Nanobody design against PhnF

The target was PhnF, a transcriptional regulator of phosphonate metabolism from Rhodobacterales.

Target sequence: MQIHAALYHDIASGIYGKGQKIPTEAALAKRFDANRHTIRRALAKLQSQGHIHVRQGAGAFVNHAPIDYRLGKKTRFSQNLAGTGLQTGREVLRLETVPASKKAVKYLQLPKGGMVHILELVSLVDDAPFSYGRSIFPANRLPNLPDALRENESITAALAANGVADYSRAWTRLSAKAATGTIARVLHLPERSPVLRTVGLNIDADQLPVEYGRTWFHGERAQIVVEGDAFPLNRKI

Starting nanobody: QVQLQESGGGLVQAGGSLRLSCAASGSRISNRYTGWYRQAPGKQREFVAISQVSWSLEAGSVKGRFTISRDNAKNTVYLQMNSLEPEDTAVYYCNVLTIRGVYWGQGTQVTVSA

Here is the predicted structure of the unmutated complex.
Amino acid sequence: MQIHAALYHDIASGIYGKGQKIPTEAALAKRFDANRHTIRRALAKLQSQGHIHVRQGAGAFVNHAPIDYRLGKKTRFSQNLAGTGLQTGREVLRLETVPASKKAVKYLQLPKGGMVHILELVSLVDDAPFSYGRSIFPANRLPNLPDALRENESITAALAANGVADYSRAWTRLSAKAATGTIARVLHLPERSPVLRTVGLNIDADQLPVEYGRTWFHGERAQIVVEGDAFPLNRKI
Amino acid sequence: QVQLQESGGGLVQAGGSLRLSCAASGSRISNRYTGWYRQAPGKQREFVAISQVSWSLEAGSVKGRFTISRDNAKNTVYLQMNSLEPEDTAVYYCNVLTIRGVYWGQGTQVTVSA
Repeated sequence: MQIHAALYHDIASGIYGKGQKIPTEAALAKRFDANRHTIRRALAKLQSQGHIHVRQGAGAFVNHAPIDYRLGKKTRFSQNLAGTGLQTGREVLRLETVPASKKAVKYLQLPKGGMVHILELVSLVDDAPFSYGRSIFPANRLPNLPDALRENESITAALAANGVADYSRAWTRLSAKAATGTIARVLHLPERSPVLRTVGLNIDADQLPVEYGRTWFHGERAQIVVEGDAFPLNRKI
Repeated sequence: QVQLQESGGGLVQAGGSLRLSCAASGSRISNRYTGWYRQAPGKQREFVAISQVSWSLEAGSVKGRFTISRDNAKNTVYLQMNSLEPEDTAVYYCNVLTIRGVYWGQGTQVTVSA
């Protein structure tokens, strides 16, 4: 009980930095004049509280702070992490063009017989999964988008290369979910781990849909920030 | 912001005693974790003791010789150091943990001569 508080105090005091390996159970037992079972319980409590994580065979490590992901009219992954010094990457899991479902026709305002490009993508921060996204794009309007998605670092750049240089978020729905199946696997999370899921619609300057997307954020690595000016009409009354 | 000022350090012969004080200003510390750490030359800063209102814990290397205590009316935490040994020679720092993070004092030198 007191030992887990003392270890937390050490972490919060900077004795063990973010990402740093914590001393072995034996070393901690000597330091606190306690048996190893007591140390193990304290570490388990710190892990359950999200302050450390254990890598089997490698030891225990101090967790990093969650990364702020800001939602607004111009929500973009690359801009959210720009200037943070964090290394970002992506892995494309799926990119194909298929006939639109009834929901896709509705959300993207597609003509009869419309097609969509499907993009499934894992976003990485410091070589670890941060989010998994599944987006659809109007293929008839953006026929060359798949090549641009393969050639460019970001969706924003690919859309600009296809004539959509200015787009904005019409709306976002944010929900708490339990990670299951593919989501748990690609985010490297245990089944039923908490995740934040967004569903959003992007529109161009003419108010036409250009992307309908779902994103599942790693629940321990991400936190969602909604700035006070995201809803300016409610502030003027 | 919290400001911390340590005092009570100095030169003492082995076997002697010192009492360190850490006076806090700018916020109350009565419900906060407060701690003592020390740093010998060429060594990393290390845990010595931690206090909460109803309990305290001292490092194994000083257990039975050092006692952390507090006077909440004076907004001050103390470290009573008995049976001092040359290896206790270090700069002693207090700190307090707040919701905004940790605040450190400037440190006070303790030197234990043989």

The site comprised the target's N-terminal helix, including A5, A6, Y8, H9, D10, A12 and S13, the helical stretch K30 to F32, and loop residues M1, Q2, I15 and D33. Numbering is sequential along each chain and follows no antibody scheme. All structures and effects were computed, and none was confirmed by experiment. Each step changed the nanobody and was compared with the template, the best design up to that point.

Step 1. N95L/L97I changed two CDR3 residues: N95 had hydrogen-bonded to target H9 and S13, and L97 had rested against target Y8 and A12. With these changes, the nanobody was predicted to bind far worse. No reliable pose emerged. Leucine cannot make asparagine's side-chain hydrogen bonds and isoleucine branches closer to the backbone, so either could have been responsible.

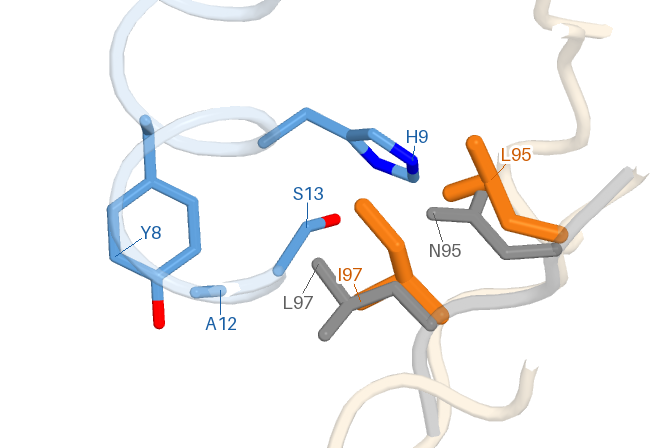
N95L/L97I laid onto the template's pose, with old side chains in gray, new ones in orange, and target Y8, H9, A12 and S13 in blue. In every panel, a dashed line is a polar contact in that particular model; some don't hold up in repeat predictions, and the text doesn't count them.

Step 2. T34Q/N95T replaced CDR1 T34, which had grazed target H9, and N95, the partner of target H9 and S13. The pair was judged likely to be detrimental to binding. Q34 made no lasting contact and T95 bonded only to H9. Binder F47 reached target A6, and binder V102 took over target A12 from L97. The shorter threonine may have shifted CDR3, but neither change was isolated.

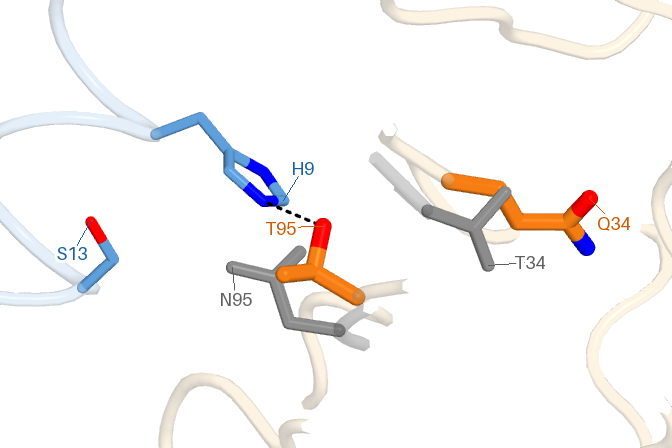
T34Q/N95T with target H9 and S13.

Step 3. Y33S/S54D changed CDR1 Y33, which had lain against target A5, and CDR2 S54, which had no persistent contact. The result was a tighter predicted binder and became the template. S33 hydrogen-bonded to target H9, while D54 stayed clear of the target. Binder L97 also reached H9, and binder L57 lost target I3. A small hydroxyl side chain plausibly suited the polar histidine ring, although D54 may have contributed indirectly.

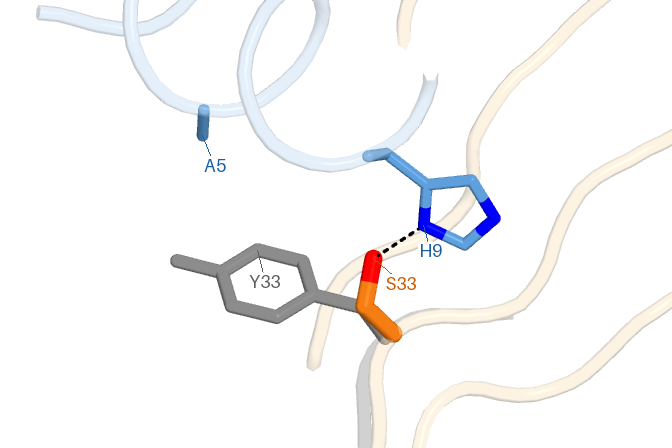
Y33S with target A5 and H9.

Step 4. Q52G removed a CDR2 side chain that had only brushed target A5. It strengthened predicted binding and was carried forward. G52 made no regular contact, but binder S33 settled against target H9, W55 reached target A6, and W104 hydrogen-bonded to the backbone of target S13. N95 lost its bond to S13. Glycine's small size or flexibility may have let neighboring residues seat better on the helix.

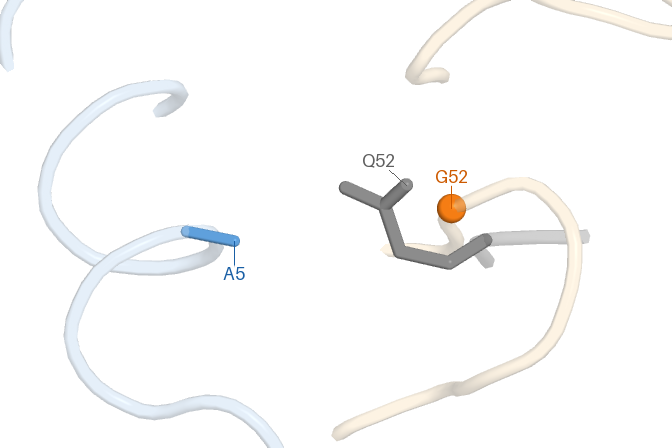
Q52G with target A5.

Step 5. L97T replaced the CDR3 leucine lying across target Y8, H9 and A12. With threonine there, binding was expected to be much worse, and the complex could not be placed with confidence. A shorter, partly polar side chain probably covered this patch of rings and a methyl group poorly.

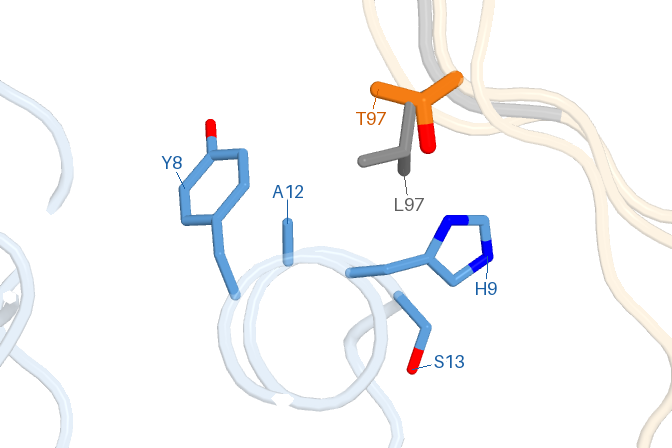
L97T laid onto the template's pose, with target Y8, H9, A12 and S13.

Step 6. L97M/V102Q changed the same leucine together with CDR3 V102, which had touched target S13. The combination was predicted to be highly detrimental to binding. It gave no dependable pose. Methionine kept the hydrophobicity but not leucine's shape, and glutamine put a long polar group in place of a compact nonpolar one; their effects could not be separated.

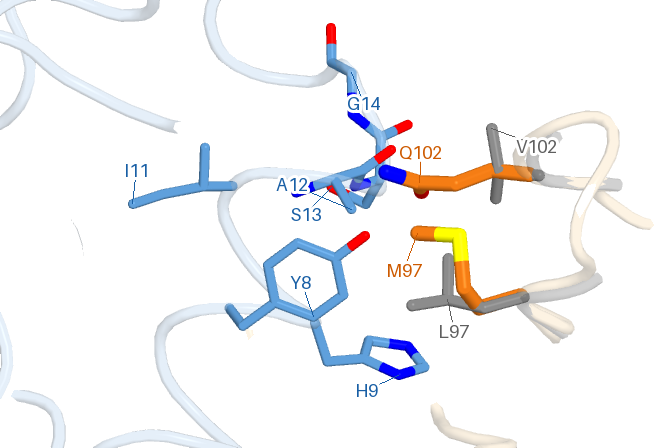
L97M/V102Q laid onto the template's pose, with target Y8, H9 and I11 to G14.

Step 7. T34V/V53D changed T34, at the fringe of target H9, and CDR2 V53, which had no stable contact. The variant was computed to bind about as tightly as the template, which was retained. V34 still only grazed H9 and D53 stayed off the target. The contacts gained in step 4 disappeared, while binder L57 regained target I3 and N95 regained target S13. These exchanges may have balanced out.

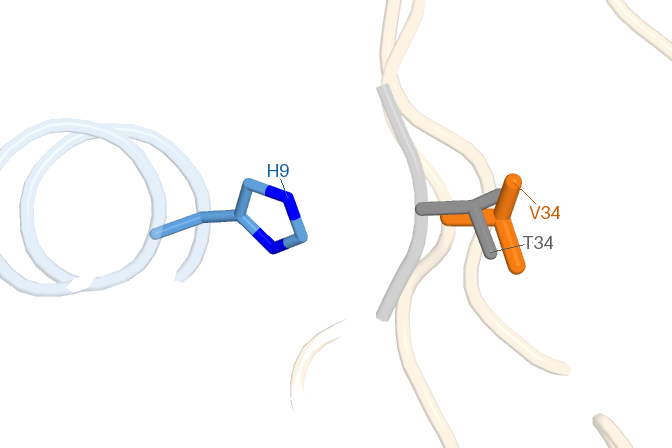
T34V with target H9.

Step 8. I50Q/V102S replaced CDR2 I50, which had pressed against target A6 and H9, and V102, beside target S13. The changes greatly weakened predicted binding, leaving no trustworthy pose. Both turned nonpolar contacts polar, and burying polar groups without partners is costly, but the loss could not be assigned to either alone.

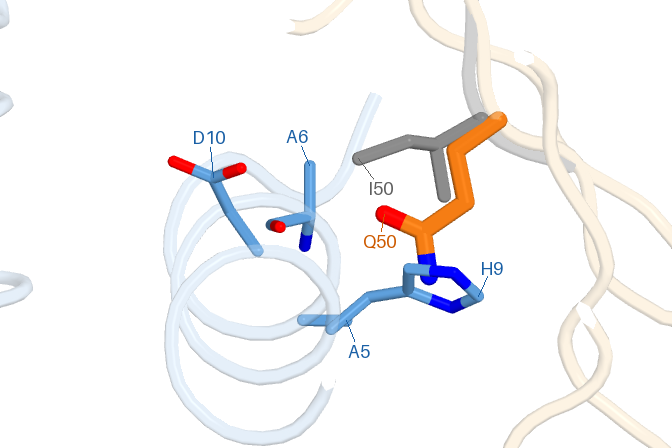
I50Q laid onto the template's pose, with target A5, A6, H9 and D10.

Step 9. L97F put an aromatic ring where leucine had met target Y8, H9 and A12. With it, the nanobody was predicted to bind far worse, and no convincing complex formed. Hydrophobicity alone was apparently insufficient; the larger, flat ring may not have fitted against the helix.

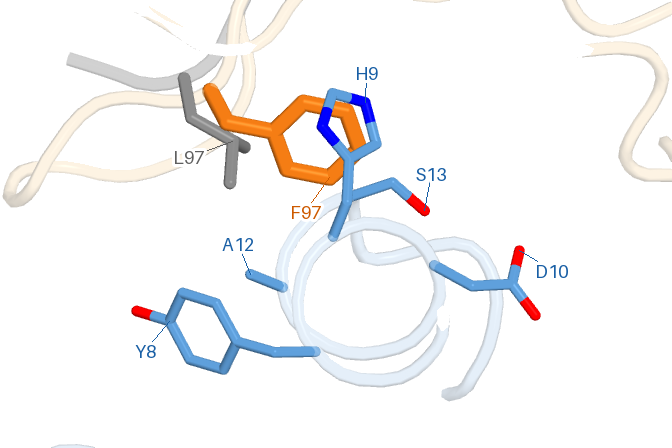
L97F laid onto the template's pose, with target Y8, H9, D10, A12 and S13.

Step 10. W55Y changed the CDR2 tryptophan spanning target Q2, A5 and A6. It was judged likely to be unfavorable for binding. Y55 kept Q2 and A5 but lost A6, while binder N95 regained its bond to target S13. The smaller ring probably covered less of the start of the helix, where alanines leave room for a broad side chain.

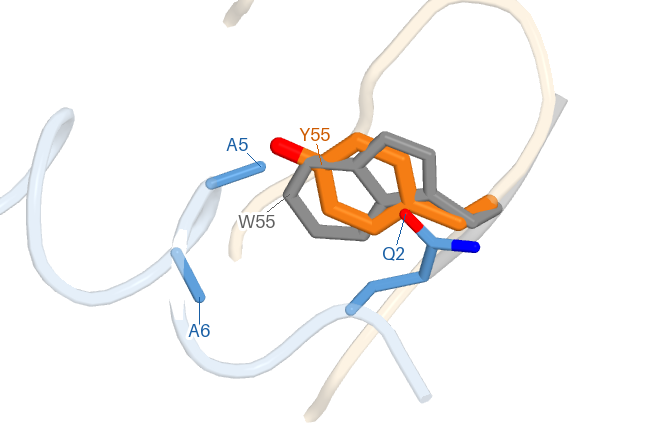
W55Y with target Q2, A5 and A6.

Step 11. W55L placed an aliphatic side chain at that contact with target Q2, A5 and A6. This variant was a looser binder in the prediction. L55 only skimmed those residues, and the bond to target S13 passed from binder W104 to N95. As with tyrosine, reduced coverage was the likely cause.

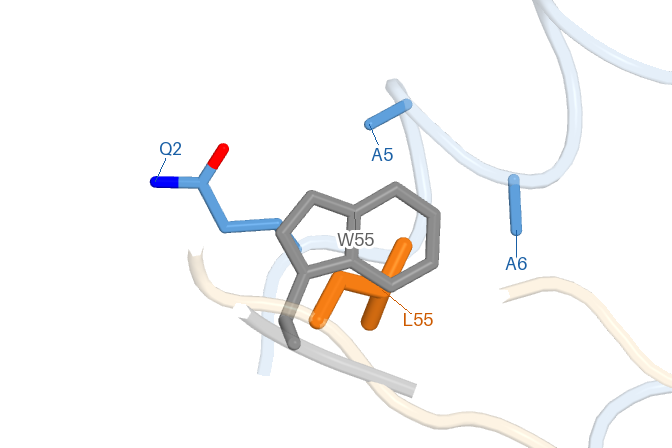
W55L with target Q2, A5 and A6.

Step 12. W55L/S56N combined that tryptophan replacement with a change to S56, which had lightly touched target M1. The pair weakened predicted binding. L55 contacted only target Q2, and N56 had no lasting partner. Binder N95 regained target S13, and K63 lost its packing against target D33. Asparagine evidently did not make up for the missing tryptophan.

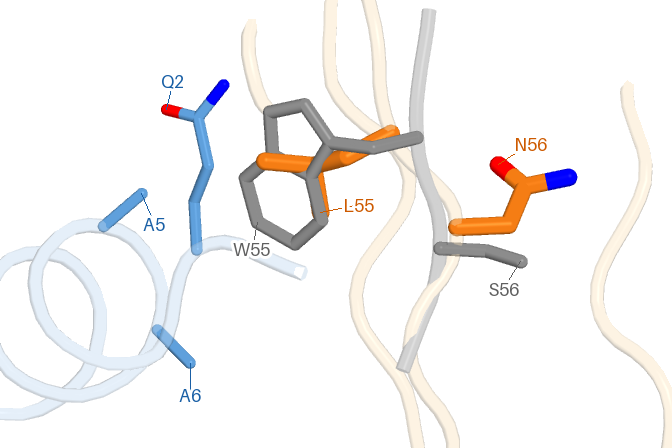
W55L/S56N with target Q2, A5 and A6.

Step 13. L97P introduced proline at the contact with target Y8, H9 and A12. Binding was expected to be worse, though the drop was smaller than with threonine or phenylalanine. P97 kept H9 and A12 but lost Y8. Binder Y37 and N95 bonded to target S13 in place of W104, and L57 regained target I3. The compact nonpolar ring seemed to reproduce part of leucine's fit without its reach.

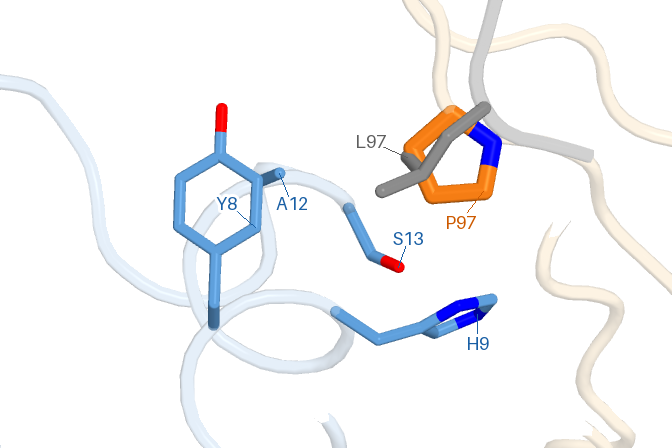
L97P with target Y8, H9, A12 and S13.

Step 14. G35I/N95E changed CDR1 G35, in slight contact with target H9, and N95, hydrogen-bonded to that histidine. The pair was predicted to be strongly detrimental to binding, and the pose became uncertain. Isoleucine could have crowded H9, or glutamate could have placed an unfavorable charge near target D10.

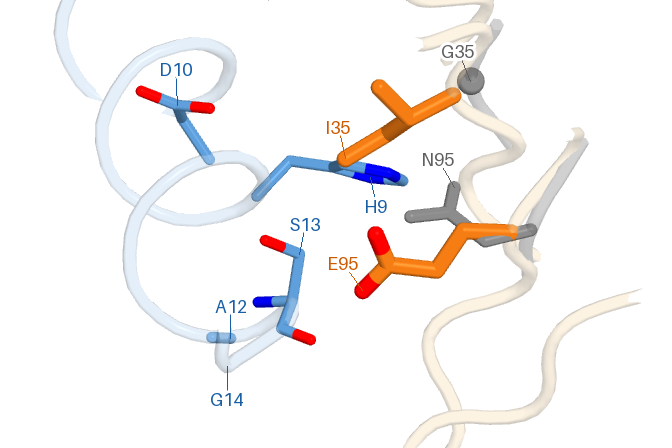
G35I/N95E laid onto the template's pose, with target H9, D10 and A12 to G14.

Step 15. T34I enlarged the residue at the edge of target H9. The variant was modelled as roughly as tight a binder as the template and was not adopted. I34 remained marginal. Binder S33 lost its contacts with H9, and N95 replaced W104 in bonding to target S13. The contacts did not explain the neutral result, which cautioned against treating the S33 bond as essential.

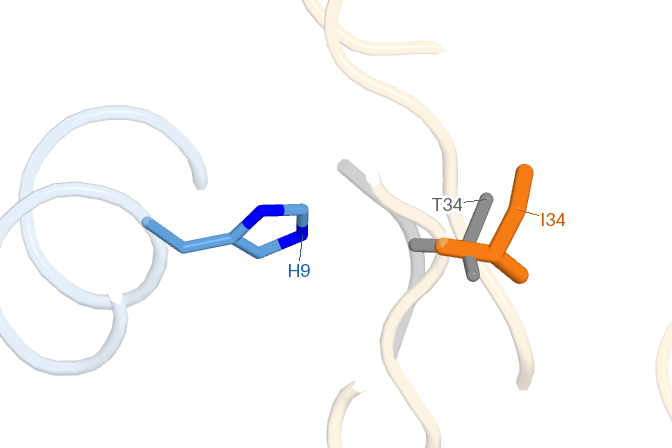
T34I with target H9.

Step 16. S33L replaced the serine that had touched and hydrogen-bonded to target H9. It sharply weakened predicted binding. L33 still touched H9 but could not bond to it. Binder W55 lost target A6 and L97 lost target H9 and A12, while V102 gained A12 and N95 regained S13. Leucine's branched bulk probably unseated its neighbors, whereas the original tyrosine had lain against target A5 instead.

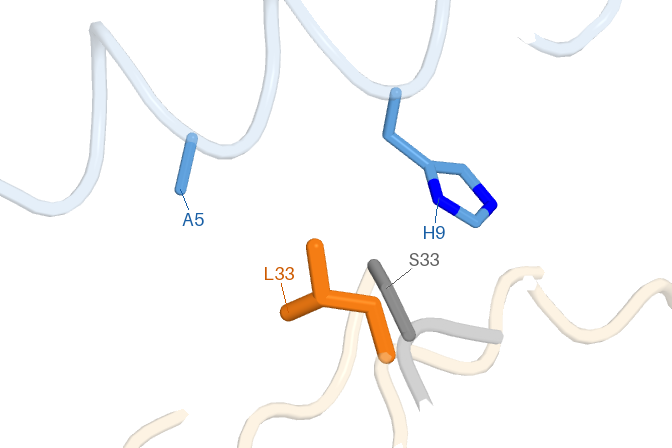
S33L with target A5 and H9.

The best design was the template from step 4, carrying Y33S/Q52G/S54D. It was predicted to bind far better than the starting nanobody, with moderate confidence in the modelled interface.

Final nanobody: QVQLQESGGGLVQAGGSLRLSCAASGSRISNRSTGWYRQAPGKQREFVAISGVDWSLEAGSVKGRFTISRDNAKNTVYLQMNSLEPEDTAVYYCNVLTIRGVYWGQGTQVTVSA

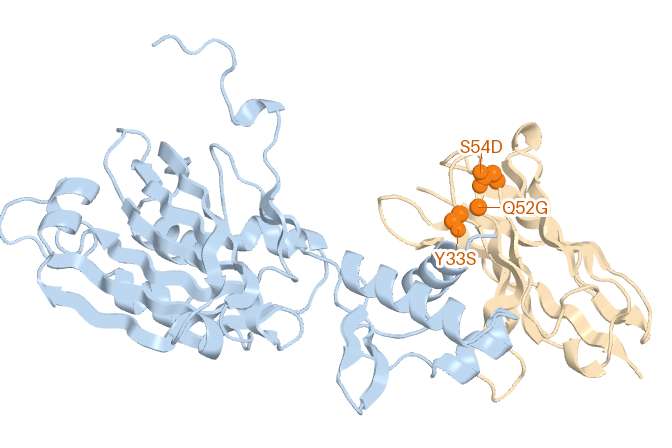
The final complex, with the target in pale blue, the nanobody in pale orange, and side chains that differ from the start as orange spheres.

The predictions favored close coverage of the target's N-terminal helix, centered on H9. On the binder, this meant leucine at 97 across target Y8, H9 and A12, a broad tryptophan at 55 over target Q2, A5 and A6, a small polar serine at 33, and glycine at 52. Binder I50, N95 and V102 were changed only in pairs, so the case for keeping 50 and 102 nonpolar and 95 a neutral hydrogen-bonding residue was less direct.

Untested binder positions completed the modelled interface. Y37 hydrogen-bonded to target D10 and W104 to the backbone of target S13, and both joined R45 against target I15. F47 and L57 covered target F32, G60 made a backbone hydrogen bond with target R31, and K63 formed a salt bridge with target D33. Valine or isoleucine at binder 34 and aspartate at 53 appeared tolerable. The predictions argued against replacing L97, shrinking W55, putting leucine at 33, or making 50 and 102 polar together.